# Editing a minibinder against a Caenorhabditis nigoni F-box associated domain-containing protein

Target sequence: MEESNFKYRLKDCEHLDVGGSVQWLDTDDFLKRNPKMKRLHLEDLPGEQINDLLKQWINGEGIDLKNMLFFNSTGYPDDVIFDGIVTMETKLTEEQAKHMFGDWDVGGITVDIQRQIDGQVATVHINSEGCFIEKWSEERLDEL

Starting binder: MRFLVESPEFDPFEVEYPAKSVSEDQRLEVLDYMLKKLEENGVILENDGLEVSIRLINGRIRIIIDAGDLRVIIRQQ

This is the structural model for those sequences.
């Protein structure tokens, strides 16, 4: 079998961290199937599936989601990640981005995306180590 | 494959996963199976704060589940 679609719902899971490649992961309705997910940390997820997860979040799924971290040492093309997604110039200062993302890279790409139903904002950072999404609020920014 | 299930909260037990080998694309299926086996063995996982880590350590699956104060470690033998 060359491809496996895992469709199990981790319905009560708030933090999923999977080491090693997850190219086999079925991202169709993933945030809907995992409504309590707060933190999702994956490796080598294809960029098209990251795009799919971002669209799910923008469209209102994953109400409790705090971050998604997608590690990849070969890089993510931003035109794949943001295909069909409206992006905005980030409101984060450089210091806020460094605090929020840890190994934030000024040479990387940093943009904001906004959730349609409630206006929540997340910042997406793409660098040589992966694609990283952090949700934030004005209150969180004031504390940085 | 055989897995050892350990926690401070109960005596260790083994689970057999009906497969001969591990591949990268089976990790979440193994996790799903182990969650069902925990339930079958009377291990009650809290709904709140369920945190799951699954990794390959030296080519063997290690699963760590944190559910409130309960920590369960599942290791491929």

Every structure and binding outcome here was predicted by a model, and none was measured.

## R27S+G49R+V52H+S53H

For predicted binding, R27S+G49R+V52H+S53H was inconsequential. The edits fell in the binder's first helix (27), a loop (49) and its third strand (52, 53). Neither the start nor the mutant could be placed reliably on the target, so the start remained the parent sequence.

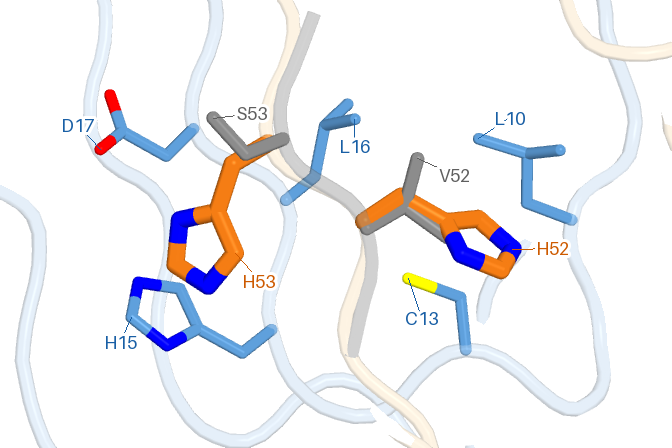
V52H+S53H near target H15, L16 and D17, with old side chains gray, new ones orange and target residues blue. The close-ups each come from a single predicted structure, whose polar contacts are dashed; the text counts only contacts that most of the models share.

## R27Y+G49K+E51L

With R27Y+G49K+E51L, the binder was predicted to grip worse. This helix, loop and strand combination also lacked a dependable pose, leaving no contacts to explain the drop. It was discarded.

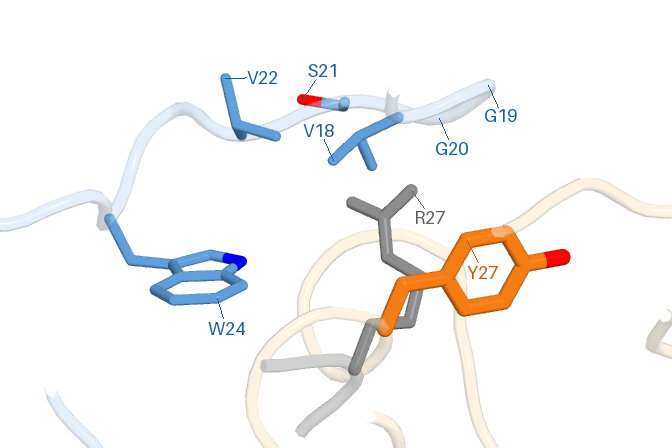
R27Y near target G19, S21 and W24.

## D25S+L50V+V52A+S53Y

Per the model, binding moved upward after D25S+L50V+V52A+S53Y, and a defined interface appeared. In the helix, S25 rested against target W24. Loop residue V50 made backbone hydrogen bonds to target D12, E14 and H15, and strand residue A52 continued the pattern with target H15 and D17. Y53 lay across those last two residues and hydrogen-bonded to the histidine.

This looked like strand pairing, with a small alanine perhaps letting the backbones approach and the tyrosine covering neighbouring side chains. No single edit could be credited, and all four entered the parent sequence.

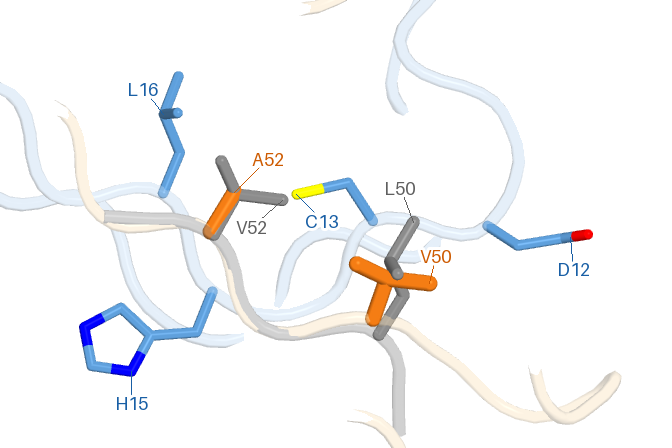
L50V+V52A near target D12, C13, H15 and L16.

## E9D+A52V+Y53S

After E9D+A52V+Y53S, predicted affinity was lower and the pose became uncertain. Binder loop residue E9 had made no consistent contact, so the two strand reversions were the likelier cause. Valine added bulk where A52 had paired with the target, and serine removed the ring covering target H15 and D17. The parent sequence stayed.

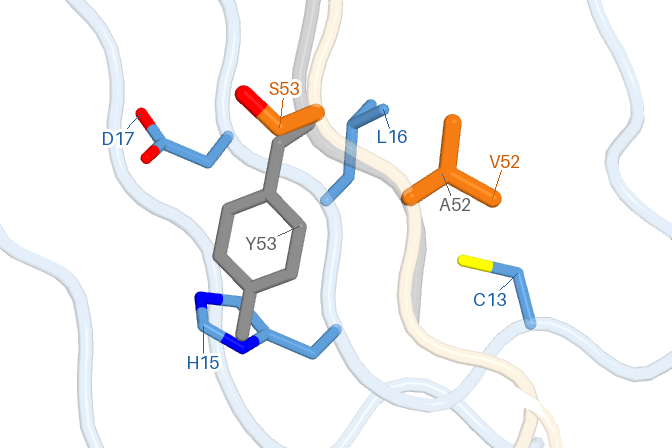
A52V+Y53S near target H15, L16 and D17.

## Y53F+I54V

For modelled binding, Y53F+I54V was harmful, and the mutant was dropped with no reliable pose. Phenylalanine lacked the hydroxyl that could bond to target H15. Valine shortened I54, which had touched target V18 while its backbone bonded to target D17 and G19. Either strand edit could have mattered.

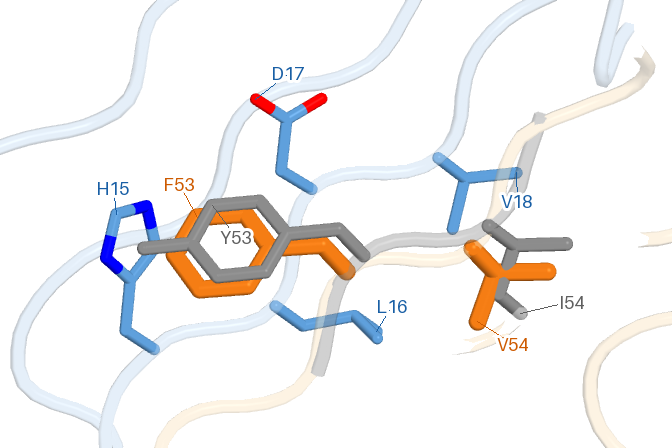
Y53F+I54V near target H15, D17 and V18.

## S23T+L28Y+E29R+Y53F

With S23T+L28Y+E29R+Y53F, the computed grip was far worse, and the model no longer settled on a placement. Binder S23, in a loop, had no lasting contact, and E29 only grazed target F6 and Y8. L28, however, had nestled among target Y8, L16 and W24, where a tyrosine may have been too large. Y53F clouded that reading, and nothing was kept.

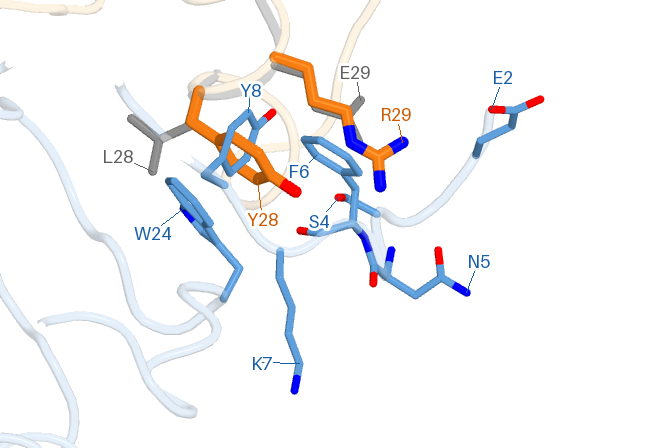
L28Y+E29R, laid onto the parent sequence's pose, near target F6, Y8 and W24.

## E29D+D32A+K36D

Per the model, E29D+D32A+K36D moved binding upward. Along the helix, D29 still brushed target Y8 but no longer F6, while A32 brushed target L10 but no longer R9. K36 had lacked a stable partner, whereas D36 formed a salt bridge with target K11, as did the unedited binder E39.

Replacing a positive charge with a negative one near a lysine was a plausible source of the gain, though that edit was not tested alone. This mutant became the parent sequence.

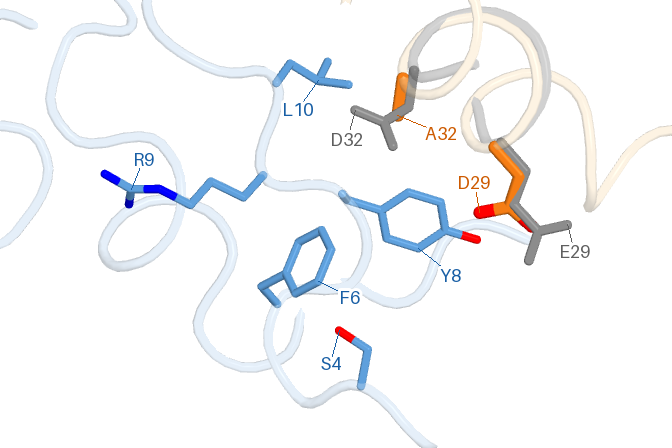
E29D+D32A near target Y8, R9 and L10.

## L35H+E51Q+A52V+R55E

After L35H+E51Q+A52V+R55E, expected affinity was far lower, with no trustworthy pose. Histidine put a polar ring where L35 had packed against target L10. On the strand, E51 had leaned on target H15, and A52 had paired with the target backbone. R55 had touched target G19 and held target D17 through a salt bridge and a hydrogen bond to its backbone, so a glutamate there probably repelled the aspartate. The mutant was rejected.

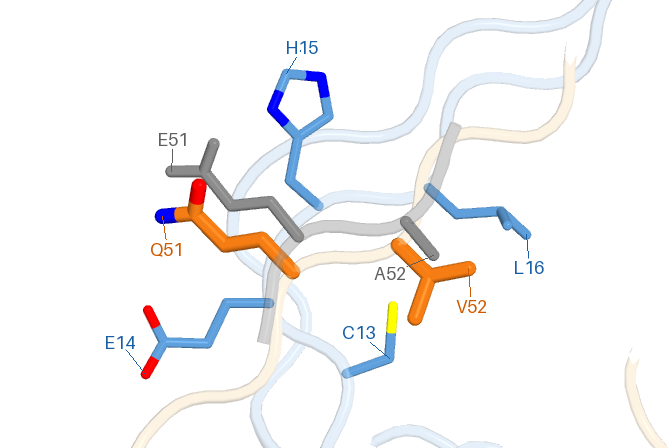
E51Q+A52V near target E14, H15 and L16.

## V50R+Y53F+R55I

For predicted binding, V50R+Y53F+R55I was very harmful, and the parent sequence was retained. Arginine placed a long, charged side chain where V50 had bonded to the backbone of target E14 and H15. Y53 lost its hydroxyl, and isoleucine could not replace the salt bridge from R55 to target D17. Without a credible pose, these effects could not be separated.

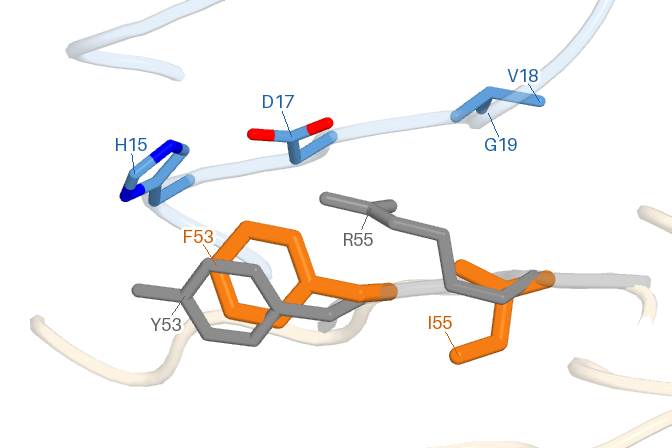
Y53F+R55I, laid onto the parent sequence's pose, near target H15, D17 and G19.

## S25A+L35F+V50S

With S25A+L35F+V50S, the modelled grip was far worse and the docking unreliable. S25 had touched target W24, L35 had touched target L10, and V50 had begun the backbone pairing. Phenylalanine may have crowded the helix contact, or serine may have supported an extended backbone less well than valine. None was carried forward.

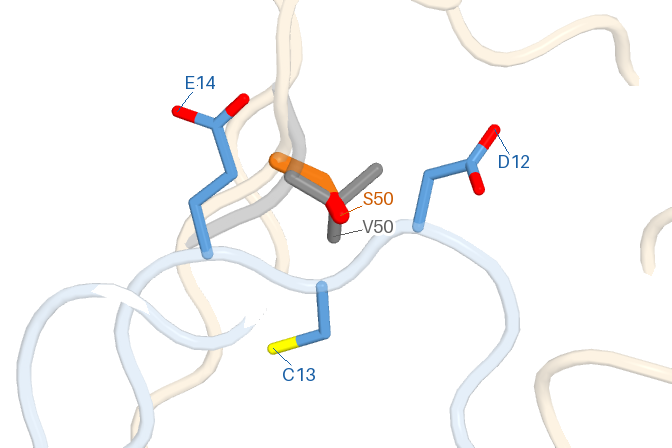
V50S near target D12, C13 and E14.

## L28T

Per the model, binding moved sharply downward after L28T, and this edit alone left the pose in doubt. Leucine had packed against target L16 and W24. The shorter, more polar threonine probably could not fill that hydrophobic patch, so L28 stayed.

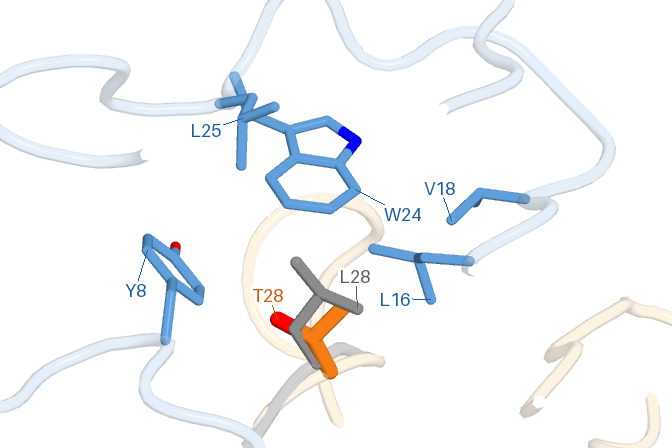
L28T, laid onto the parent sequence's pose, near target Y8, L16 and W24.

## V50L

After V50L, computed affinity was lower, although the pose survived. Leucine kept the backbone bonds to target E14 and H15 and added packing against target C13, while binder G49 gained a backbone hydrogen bond to target E14. These added contacts did not explain the decline. Valine, whose branched shape favors extended backbones, may simply have suited the approach to the strand better, and it was retained.

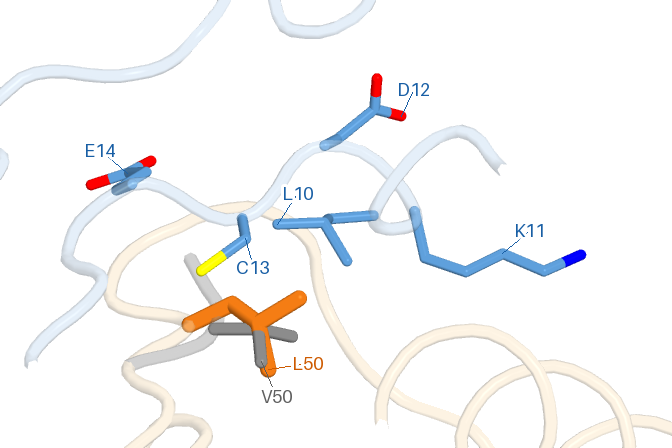
V50L near target D12, C13 and E14.

## R27Q+I54V

For predicted binding, R27Q+I54V was highly beneficial. Q27 kept the helix against target W24 but gave up the arginine's hydrogen bonds to the backbone of target G19 and S21. V54 preserved both the backbone bonds to target D17 and G19 and the packing against target V18.

The contacts did not account for so large a gain, and neither edit was isolated. Still, valine was evidently acceptable at 54 here, which cast more suspicion on Y53F in the earlier pairing. Both edits joined the parent sequence.

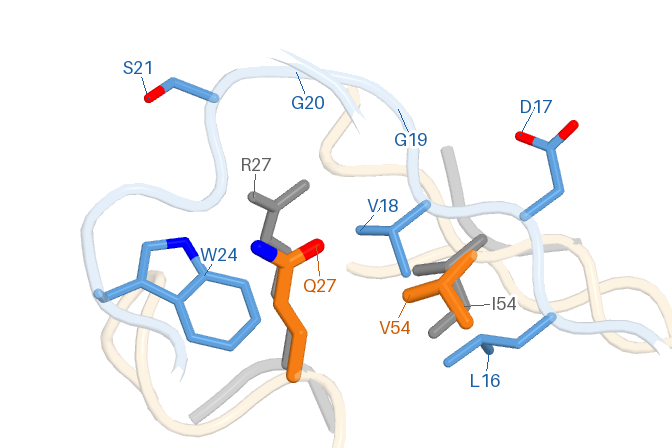
R27Q+I54V near target V18, G19, S21 and W24.

## L28W

With L28W, the binder was expected to grip far worse, and it lost its defined placement. Tryptophan was probably too bulky for the space leucine had occupied among target Y8, L16 and W24. Together with L28T, this suggested that the site needed the right size as well as hydrophobicity. Leucine stayed.

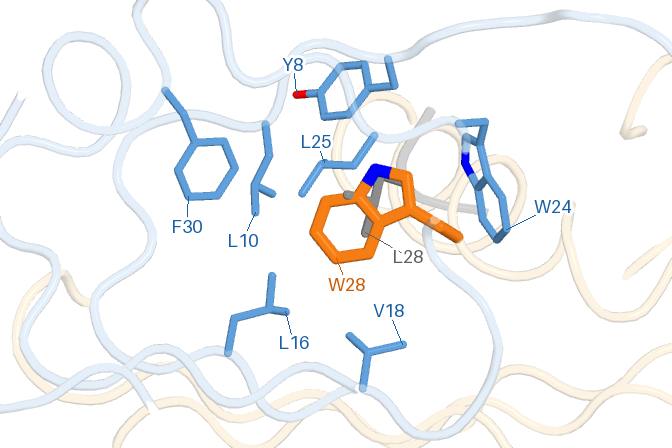
L28W near target Y8, L16 and W24.

## Q26H

Per the model, binding moved upward after Q26H. Neither glutamine nor histidine at this helix position touched the target consistently, so any effect was presumably indirect. The edit was carried forward.

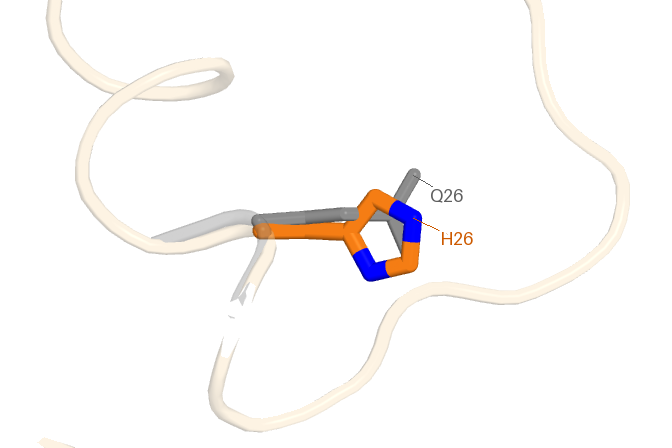
Q26H, with no target residue close enough to be drawn.

## A32Q+Y53K

After A32Q+Y53K, predicted affinity was far lower, though the mutant still docked. Q32 packed against target Y8, where alanine had only skimmed target R9 and L10. K53 touched target D17 without forming a salt bridge and lost the tyrosine's contact with target H15. Binder L35 also lost contact with target K11, and V54 with target V18, suggesting that both helix and strand had loosened. Neither edit was kept.

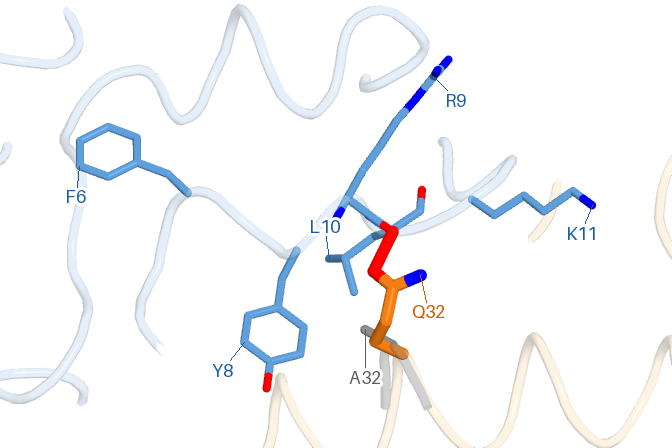
A32Q near target Y8, R9 and L10.

## Q27R+L28Y+E46M+Y53G

For computed binding, Q27R+L28Y+E46M+Y53G was very harmful, and no convincing pose remained. Binder loop residue E46 had no regular partner, and Q27R restored an arginine beside target W24. The likelier culprits were a large ring in place of L28 and a flexible glycine that left target H15 and D17 uncovered. The parent sequence stood.

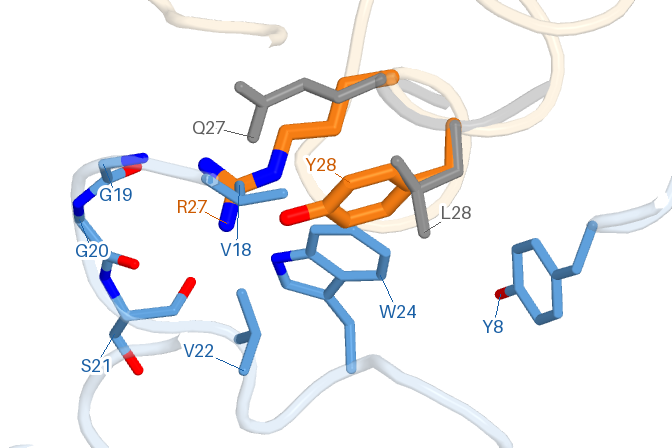
Q27R+L28Y, laid onto the parent sequence's pose, near target Y8, G19 and W24.

## The resulting design

The best design was the Q26H mutant, carrying D25S+Q26H+R27Q+E29D+D32A+K36D+L50V+V52A+S53Y+I54V. It was predicted to bind far better than the start, with a confidently modelled interface.

Final binder: MRFLVESPEFDPFEVEYPAKSVSESHQLDVLAYMLDKLEENGVILENDGVEAYVRLINGRIRIIIDAGDLRVIIRQQ

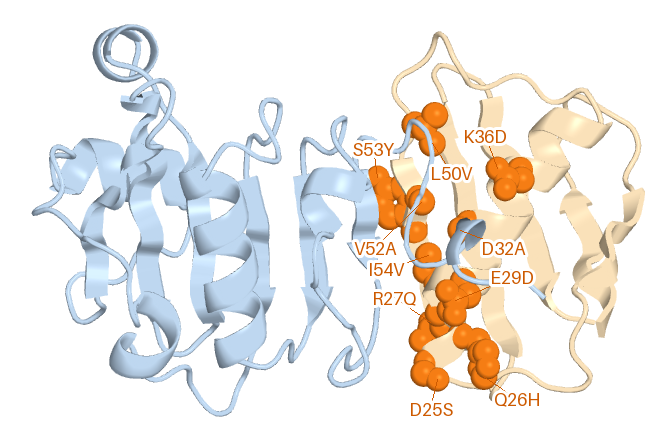
The final complex, with the target pale blue, the binder pale orange and side chains that differ from the start as orange spheres.

## What this target wants from a binder

The predictions favored backbone pairing between binder V50, A52 and V54 and the target stretch from E14 to G19. Valine beat leucine at 50, while a small residue at 52 and tyrosine at 53, covering target H15 and D17, featured in every improved design. Binder E51 and R55 supplied salt bridges to target R39 and D17, respectively.

On the helix, the clearest preference was a medium-sized hydrophobic side chain at 28, with leucine fitting among target Y8, L16 and W24. Binder E24, S25 and Q27 also packed around target W24, L31 and L35 covered target L10, and acidic D36 and E39 met target K11. Histidine was favored at 26 without an evident contact.

The predictions argued most directly against a small polar or very large residue at 28. Valine at 52, rings at 35, and replacing Y53 or R55 also accompanied losses, though only in combination with other edits.